Student: The target is a HicB-like antitoxin of toxin-antitoxin system domain-containing protein.

Target sequence: MIRTYQYYAIFNFAEDGINVTFPDLPGCITCGDSVDEALLMAKEALELFLDGEPVEDIPPPQWLMPELLNLKDKAYLIEASITYY

Starting nanobody: QVQLVETGGGLVQAGGSLRLSCATSGFTGYIFVAGWYRQAPGKERELVASIYALGGTRYADSVKGRFTISRDNAKNTISLEMNSLKPDDTAVYYCNITYKGGGYGENWGQGTQVTVSS

Folding the sequences together gives this model.
Amino acid sequence: MIRTYQYYAIFNFAEDGINVTFPDLPGCITCGDSVDEALLMAKEALELFLDGEPVEDIPPPQWLMPELLNLKDKAYLIEASITYY
Amino acid sequence: QVQLVETGGGLVQAGGSLRLSCATSGFTGYIFVAGWYRQAPGKERELVASIYALGGTRYADSVKGRFTISRDNAKNTISLEMNSLKPDDTAVYYCNITYKGGGYGENWGQGTQVTVSS
Repeated sequence: MIRTYQYYAIFNFAEDGINVTFPDLPGCITCGDSVDEALLMAKEALELFLDGEPVEDIPPPQWLMPELLNLKDKAYLIEASITYY
Repeated sequence: QVQLVETGGGLVQAGGSLRLSCATSGFTGYIFVAGWYRQAPGKERELVASIYALGGTRYADSVKGRFTISRDNAKNTISLEMNSLKPDDTAVYYCNITYKGGGYGENWGQGTQVTVSS
């Protein structure tokens, strides 16, 4: 069985790259050197975070429309698909 | 609880090398980012190097080309190899981790002193 999960990630554009965090998933963190790379890394980090978690333990997304306090930050909706055997 | 134990510090002459090690325990799940930080007397703690689960590394400009961060996931250890040490690298060095459901900055070890003499 495949389930699809969607969470917003915050992309923080820094001098040395893009820092990626998930407000609803504390500890789900990655980075990239470009937006395209950061999008790929965000998907992989989300998959890694959710892997092995029972469905009932996965937090529902609560951050539907982020209010970004930093003007350099951007929110991206990240989708991950998890296979359950 | 999360435990962080830093080792490998000491007194070394300028130009010398040290390898720091951070043993991590007391958590379950995956480490998403690990970092080495340092704090000299009278200064704020600063990030020295970080390593991400998916392979990315970041270094402070002052240590680029001289320091290398690495991790061993099987042993839950994070290492910092420090080469070409300078007196300005003198500080207490701390490791920290962010793991699934855990908070950055909530748990610190006692650190390991690095002293570089000229």

Tutor: Every structure and binding effect here is a computational prediction, with no experimental measurements behind it.

Student: Numbering sequentially, the first mutant changes the binder's Tyr30 to Arg, Tyr52 to Ser, Leu54 to Gly and Thr98 to Ile. On the target, Tyr30 touches Leu48, Tyr52 covers strand residues Ile29, Thr30 and Cys31, Leu54 meets helix residues Met41, Glu44 and Ala45, and Thr98 touches Gly27 and Ile29. Does complementarity improve?

Tutor: No, predicted binding worsens sharply, and no reliable pose emerges. Shrinking both CDR2 side chains probably removes considerable packing, though four simultaneous mutations obscure the cause.

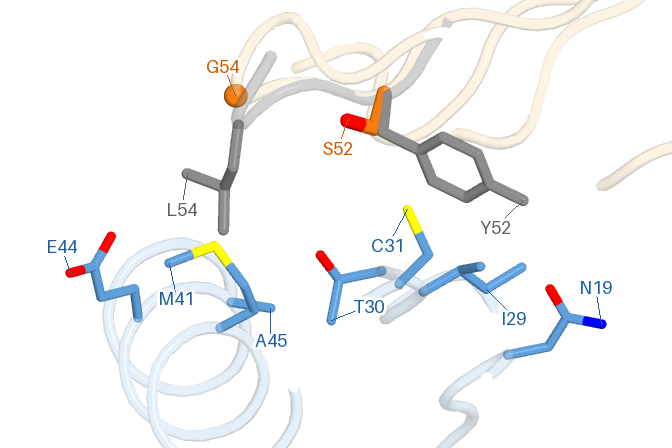
Tyr52 to Ser and Leu54 to Gly, overlaid on the earlier pose near target Ile29, Cys31 and Met41, with old side chains gray, new ones orange and target residues blue. Dashes in these pictures mark polar contacts in a single prediction; the text counts only contacts that most of the models share.

Student: Next come Tyr30 to Trp, Phe32 to Asn, Thr98 to Pro and Tyr99 to Leu. Phe32, in CDR1, nestles against the target's Gly27, Cys28, Ala45, Leu48 and Phe49, while Tyr99 grazes its Pro26 and Gly27. Would this outcompete the starting design, our template?

Tutor: No, it is predicted to lose badly, with its placement uncertain. Asparagine seems poorly suited to that greasy patch, and proline may distort CDR3.

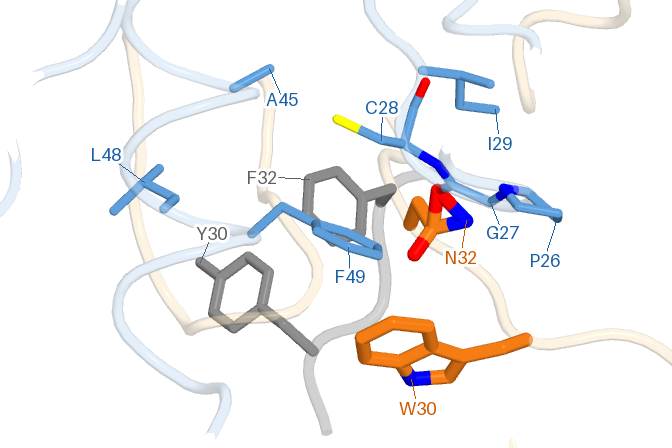
Phe32 to Asn and Tyr30 to Trp beside target Cys28, Leu48 and Phe49.

Student: Take Thr98 to Ile with Lys100 to Leu. Lys100, in CDR3, packs against target Phe49, hydrogen-bonds to its backbone and forms a salt bridge with target Glu53. Is affinity expected to fall?

Tutor: Yes, predicted affinity decreases, and the pose is unresolved. Leucine can supply neither the charge nor the side-chain hydrogen bond, making it the likelier culprit.

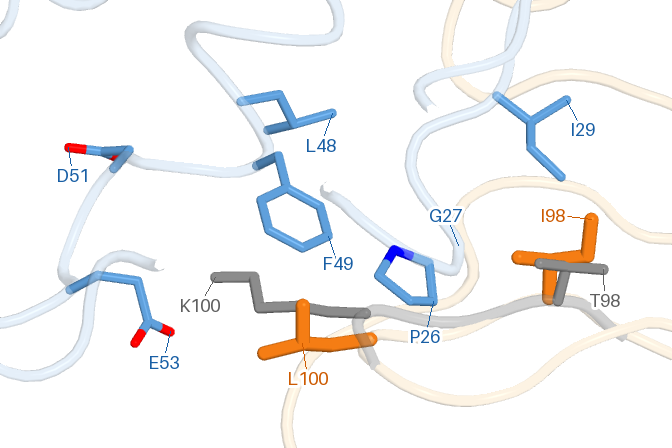
Lys100 to Leu and Thr98 to Ile, overlaid on the earlier pose near target Ile29, Phe49 and Glu53.

Student: Do Tyr52 to Phe, on the target's strand, and Gly102 to Arg, which barely reaches its Pro26 and Gly27, improve the fit?

Tutor: No, modelled binding worsens, without a dependable pose. The ring survives, so the known contacts don't explain this. The missing hydroxyl or a less flexible CDR3 could matter.

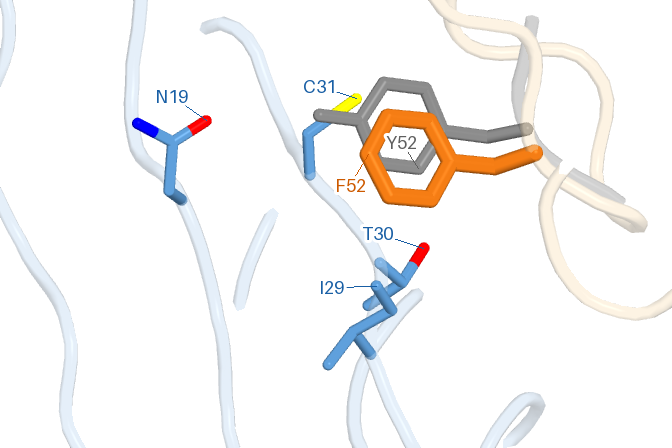
Tyr52 to Phe beside target Asn19, Ile29, Thr30 and Cys31.

Student: Now Arg58 to Gly and Tyr99 to Asp. Arg58, in CDR2, hydrogen-bonds to the target's Asp16 backbone, touches its Cys31 and pairs with its Asp33. Would this beat the template?

Tutor: No, it is expected to lose heavily, and its docking is uncertain. Glycine gives up a positive charge between two target aspartates, a plausible cost, although Asp99 may contribute.

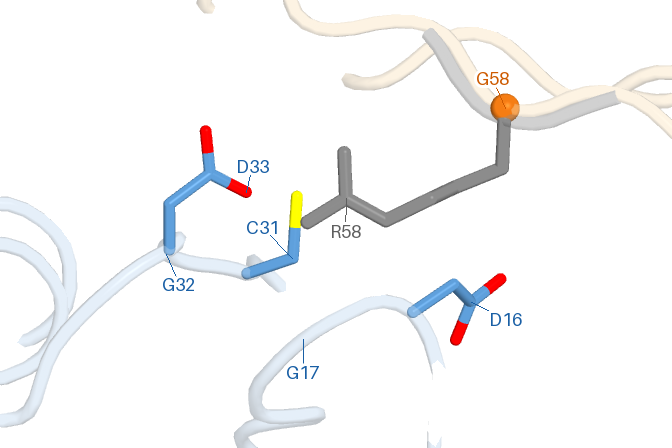
Arg58 to Gly, overlaid on the earlier pose near target Asp16, Cys31 and Asp33.

Student: What about Val33 to Asn and Gly56 to Gln? Val33 rests on target Ile29, and Gly56, in CDR2, only brushes target Cys31. Is computed affinity reduced?

Tutor: No, predicted affinity rises greatly, and this becomes the template. Asn33 still touches Ile29. Gln56 packs against Cys31 and hydrogen-bonds to its backbone and to target Thr30. Some contacts disappear, including binder Phe32 with target Gly27 and binder Thr98 with target Ile29. An amide reaching the strand's polar groups could explain the gain, but neither mutation appears alone.

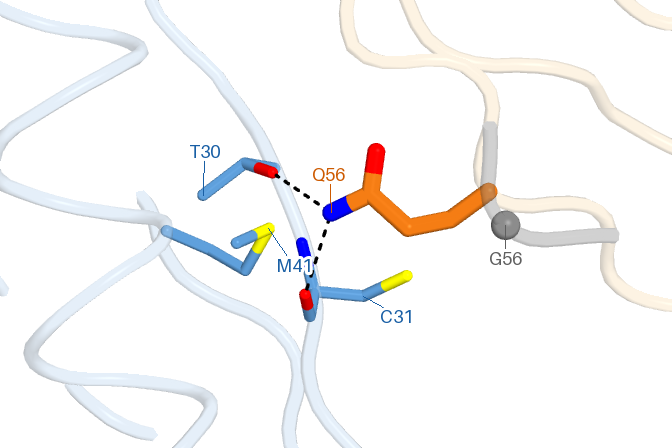
Gly56 to Gln beside target Thr30, Cys31 and Met41.

Student: Next are Phe32 to Leu, Leu54 to Arg, Arg58 to Tyr and Gly101 to Ile. In this template, Arg58 forms a salt bridge with target Asp16 and hydrogen-bonds to target Asn19 and the Gly32 backbone. Gly101 skims target Pro26. Is complementarity better?

Tutor: No, computed binding is much worse, with no trustworthy pose. Tyrosine cannot keep the salt bridge, and the other mutations may disturb packing, so the blame could be shared.

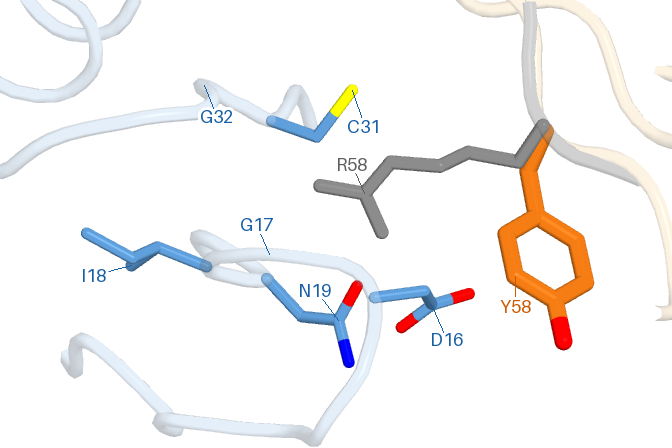
Arg58 to Tyr, overlaid on the earlier pose near target Asp16, Asn19 and Gly32.

Student: Would Arg58 to Tyr, paired only with Phe32 to Pro at the hydrophobic patch, outcompete the template?

Tutor: No, it is predicted to trail far behind, again without a settled pose. Losing both the charge and the broad ring probably weakens two separate anchors.

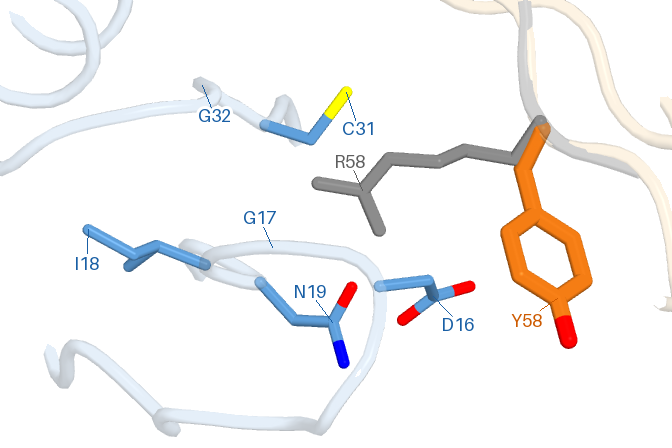
Arg58 to Tyr, overlaid on the earlier pose beside target Asp16, Gly17 and Cys31.

Student: Consider Tyr30 to Asn and Tyr52 to Gly. Tyr30 now scarcely meets target Leu48, while Tyr52 still spans the strand. Does modelled affinity drop?

Tutor: Yes, predicted affinity drops steeply, and the placement is unclear. Tyr52 has more contacts to lose, so removing its ring is the stronger suspect.

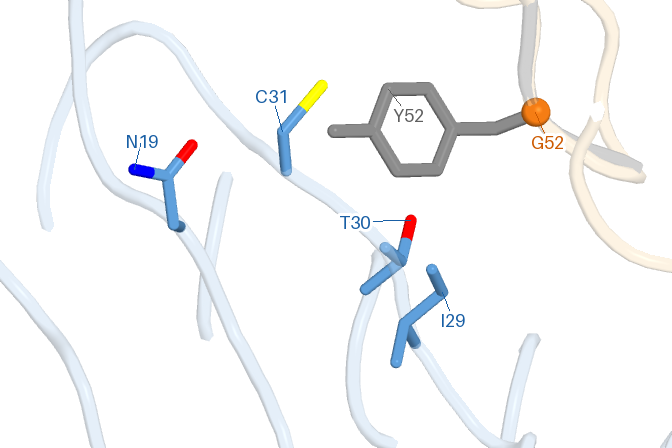
Tyr52 to Gly, overlaid on the earlier pose near target Ile29, Thr30 and Cys31.

Student: Do Gln56 to His and Thr98 to Ala improve the interface? Gln56 bonds to target Thr30 and Cys31, and Thr98 touches target Gly27.

Tutor: No, modelled binding worsens greatly, leaving no convincing pose. Histidine is polar, but its ring may not reproduce glutamine's hydrogen-bond geometry. Alanine also offers less packing surface.

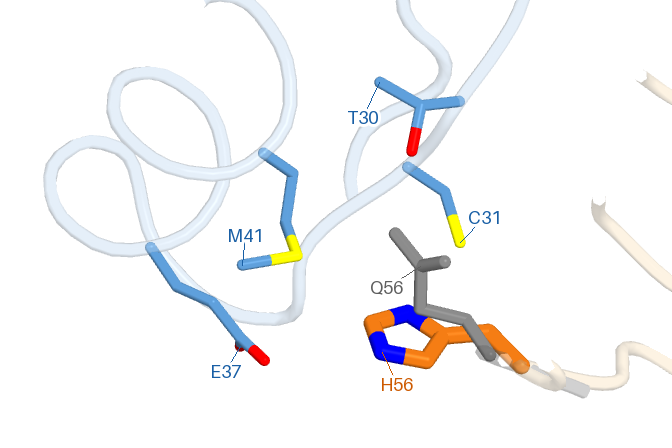
Gln56 to His beside target Thr30, Cys31 and Met41.

Student: Now Asn33 to Tyr, Tyr52 to Phe, Arg58 to Gln and Tyr99 to Arg. The first three sit along the target's Ile29 to Gly32 strand, and the last is near its Pro26. Would this beat the template?

Tutor: No, it is expected to lose by a wide margin, with no reliable pose. Glutamine can hydrogen-bond but lacks arginine's charge, and Tyr33 might crowd the target's Ile29.

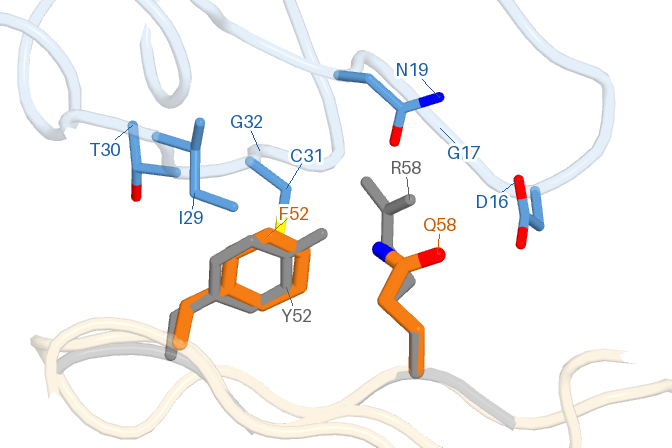
Arg58 to Gln and Tyr52 to Phe, overlaid on the earlier pose near target Asp16, Ile29 and Cys31.

Student: Are Phe32 to Trp and Tyr99 to Phe expected to reduce affinity? Phe32 currently touches target Cys28, Ala45, Leu48 and Phe49, while Tyr99 barely contacts anything.

Tutor: Yes, predicted affinity falls sharply. Trp32 gains a hydrogen bond to the target's Gly27 backbone but loses Ala45, and Phe99 makes no lasting contact. The larger ring may sit less well despite the extra bond.

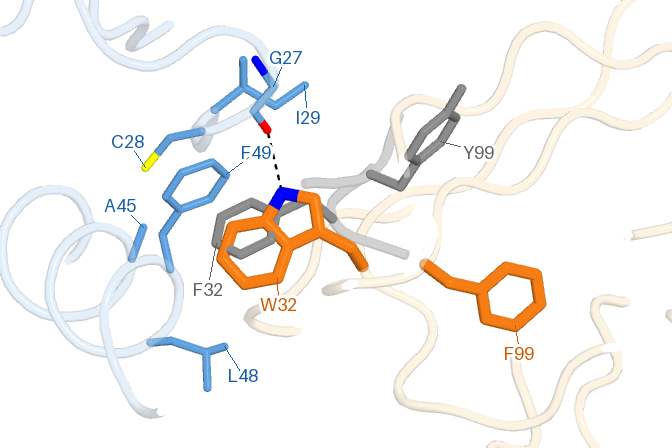
Phe32 to Trp and Tyr99 to Phe near target Gly27, Ala45 and Phe49.

Student: Next, Asn33 to Ser and Lys100 to Arg. Asn33 touches target Ile29. Lys100 pairs with target Glu53 and bonds to the backbones of target Phe49 and Asp51. Does complementarity improve?

Tutor: Yes, predicted binding improves, giving a new template. Ser33 keeps Ile29, and Arg100 keeps Glu53 and Phe49, though not Asp51. Binder Phe32 regains target Gly27, binder Thr98 regains target Ile29, and binder Gly101 makes a backbone hydrogen bond with target Pro26. Preserving the charge while the loops settle closer may explain it, with either mutation contributing.

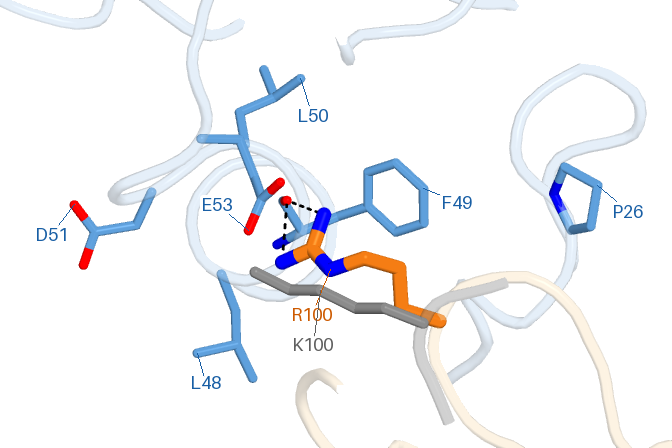
Lys100 to Arg beside target Phe49, Asp51 and Glu53.

Student: Would Gln56 to Phe, at target Thr30 and Cys31, with Tyr99 to Asn, near target Pro26, outcompete that template?

Tutor: No, it is predicted to lose badly, and its pose is uncertain. Phenylalanine cannot make glutamine's hydrogen bonds. Every mutant replacing Tyr99 has also lost, so it might support CDR3, but it never changes alone.

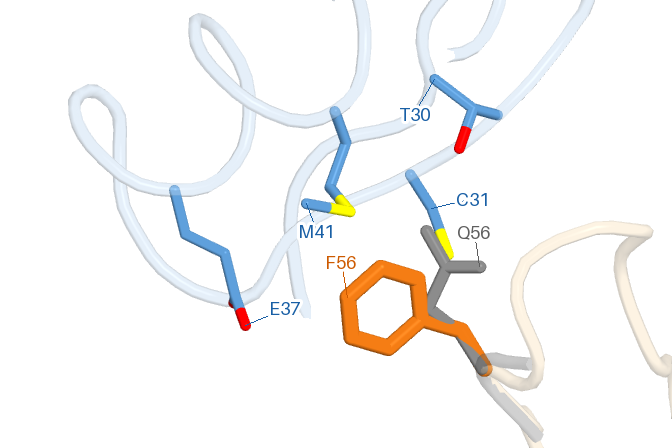
Gln56 to Phe beside target Thr30, Cys31 and Met41.

Student: Do Phe32 to Tyr and Tyr104 to Leu reduce the predicted affinity? Phe32 touches target Gly27, Cys28, Leu48 and Phe49. Tyr104, in CDR3, covers target Pro26, Gly27 and Ile29 and hydrogen-bonds to the Gly27 backbone.

Tutor: Yes, computed affinity decreases. Tyr32 loses Cys28, Leu104 has no stable contact, and binder Thr98 loses Gly27. The added hydroxyl may fit the hydrophobic patch poorly, though the loss at 104 could matter too.

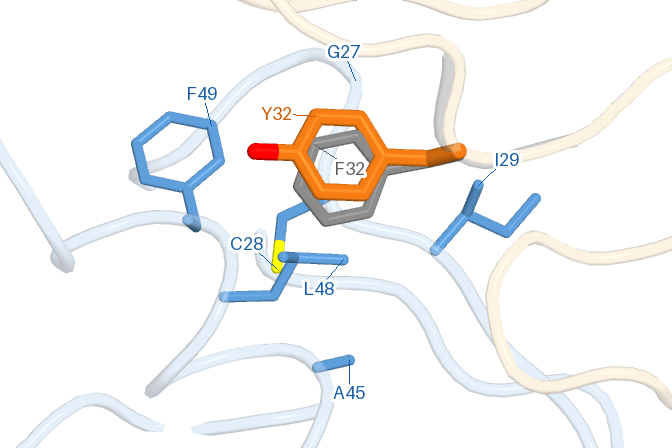
Phe32 to Tyr beside target Gly27, Cys28, Leu48 and Phe49.

Student: Take Tyr30 to Leu, Ser33 to Asn, Thr98 to Ile and Tyr104 to Gly. On the target, Tyr30 touches Leu48, Ser33 touches Ile29, and Thr98 and Tyr104 both meet Gly27 and Ile29. Is the fit better?

Tutor: Yes, predicted binding improves, and all four are kept. Leu30, Asn33 and Ile98 retain their partners, while Gly104 makes no steady contact. Leucine and isoleucine may suit those nonpolar neighbours, but the contacts don't clearly explain the gain. Tyr104 proves dispensable here, and Ile98, present in two earlier losers, is acceptable in this setting.

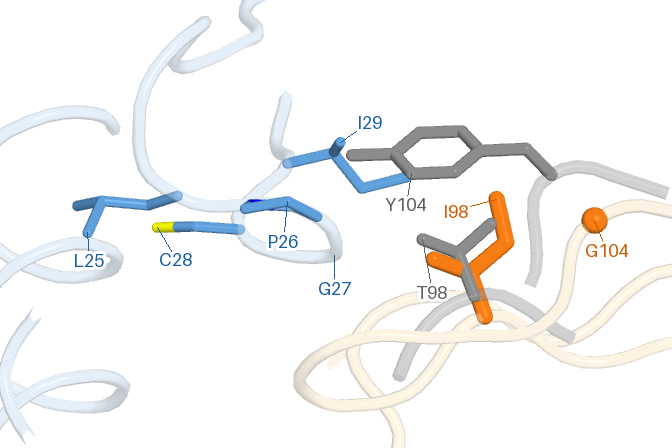
Tyr104 to Gly and Thr98 to Ile beside target Pro26, Gly27 and Ile29.

Student: Which design is best overall?

Tutor: That last one, predicted to bind far better than the start, with a confidently modelled interface. It carries Tyr30 to Leu, Val33 to Asn, Gly56 to Gln, Thr98 to Ile, Lys100 to Arg and Tyr104 to Gly.

Final sequence: QVQLVETGGGLVQAGGSLRLSCATSGFTGLIFNAGWYRQAPGKERELVASIYALGQTRYADSVKGRFTISRDNAKNTISLEMNSLKPDDTAVYYCNIIYRGGGGGENWGQGTQVTVSS

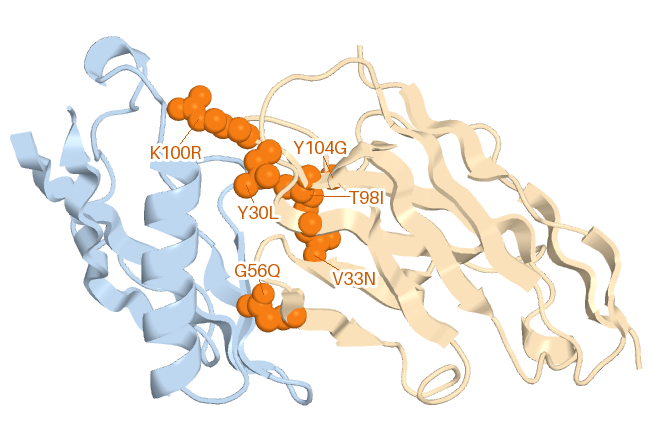
The final complex, with the target pale blue, the binder pale orange and side chains differing from the start as orange spheres.

Student: So what does this target want from a binder?

Tutor: The predictions favor a hydrophobic centre flanked by positive charges. The binder's Phe32 and Leu30 cover the target's Leu48 region, and its Leu54 meets the helix around target Met41. Along the target's strand, they favor Tyr52 for packing, Gln56 for hydrogen bonds to Thr30 and Cys31, and compact Asn or Ser at 33 with Ile or Thr at 98 against Ile29. Binder Arg58 faces target Asp16 and Asp33, binder Arg100 pairs with target Glu53, and binder Gly101 bonds to the target's Pro26 backbone.

They disfavor removing either positive charge, putting a ring at 56, or replacing Phe32, Tyr52, Leu54 or Tyr99, even with similar residues. Since every mutant combines mutations, each single-position preference remains an inference.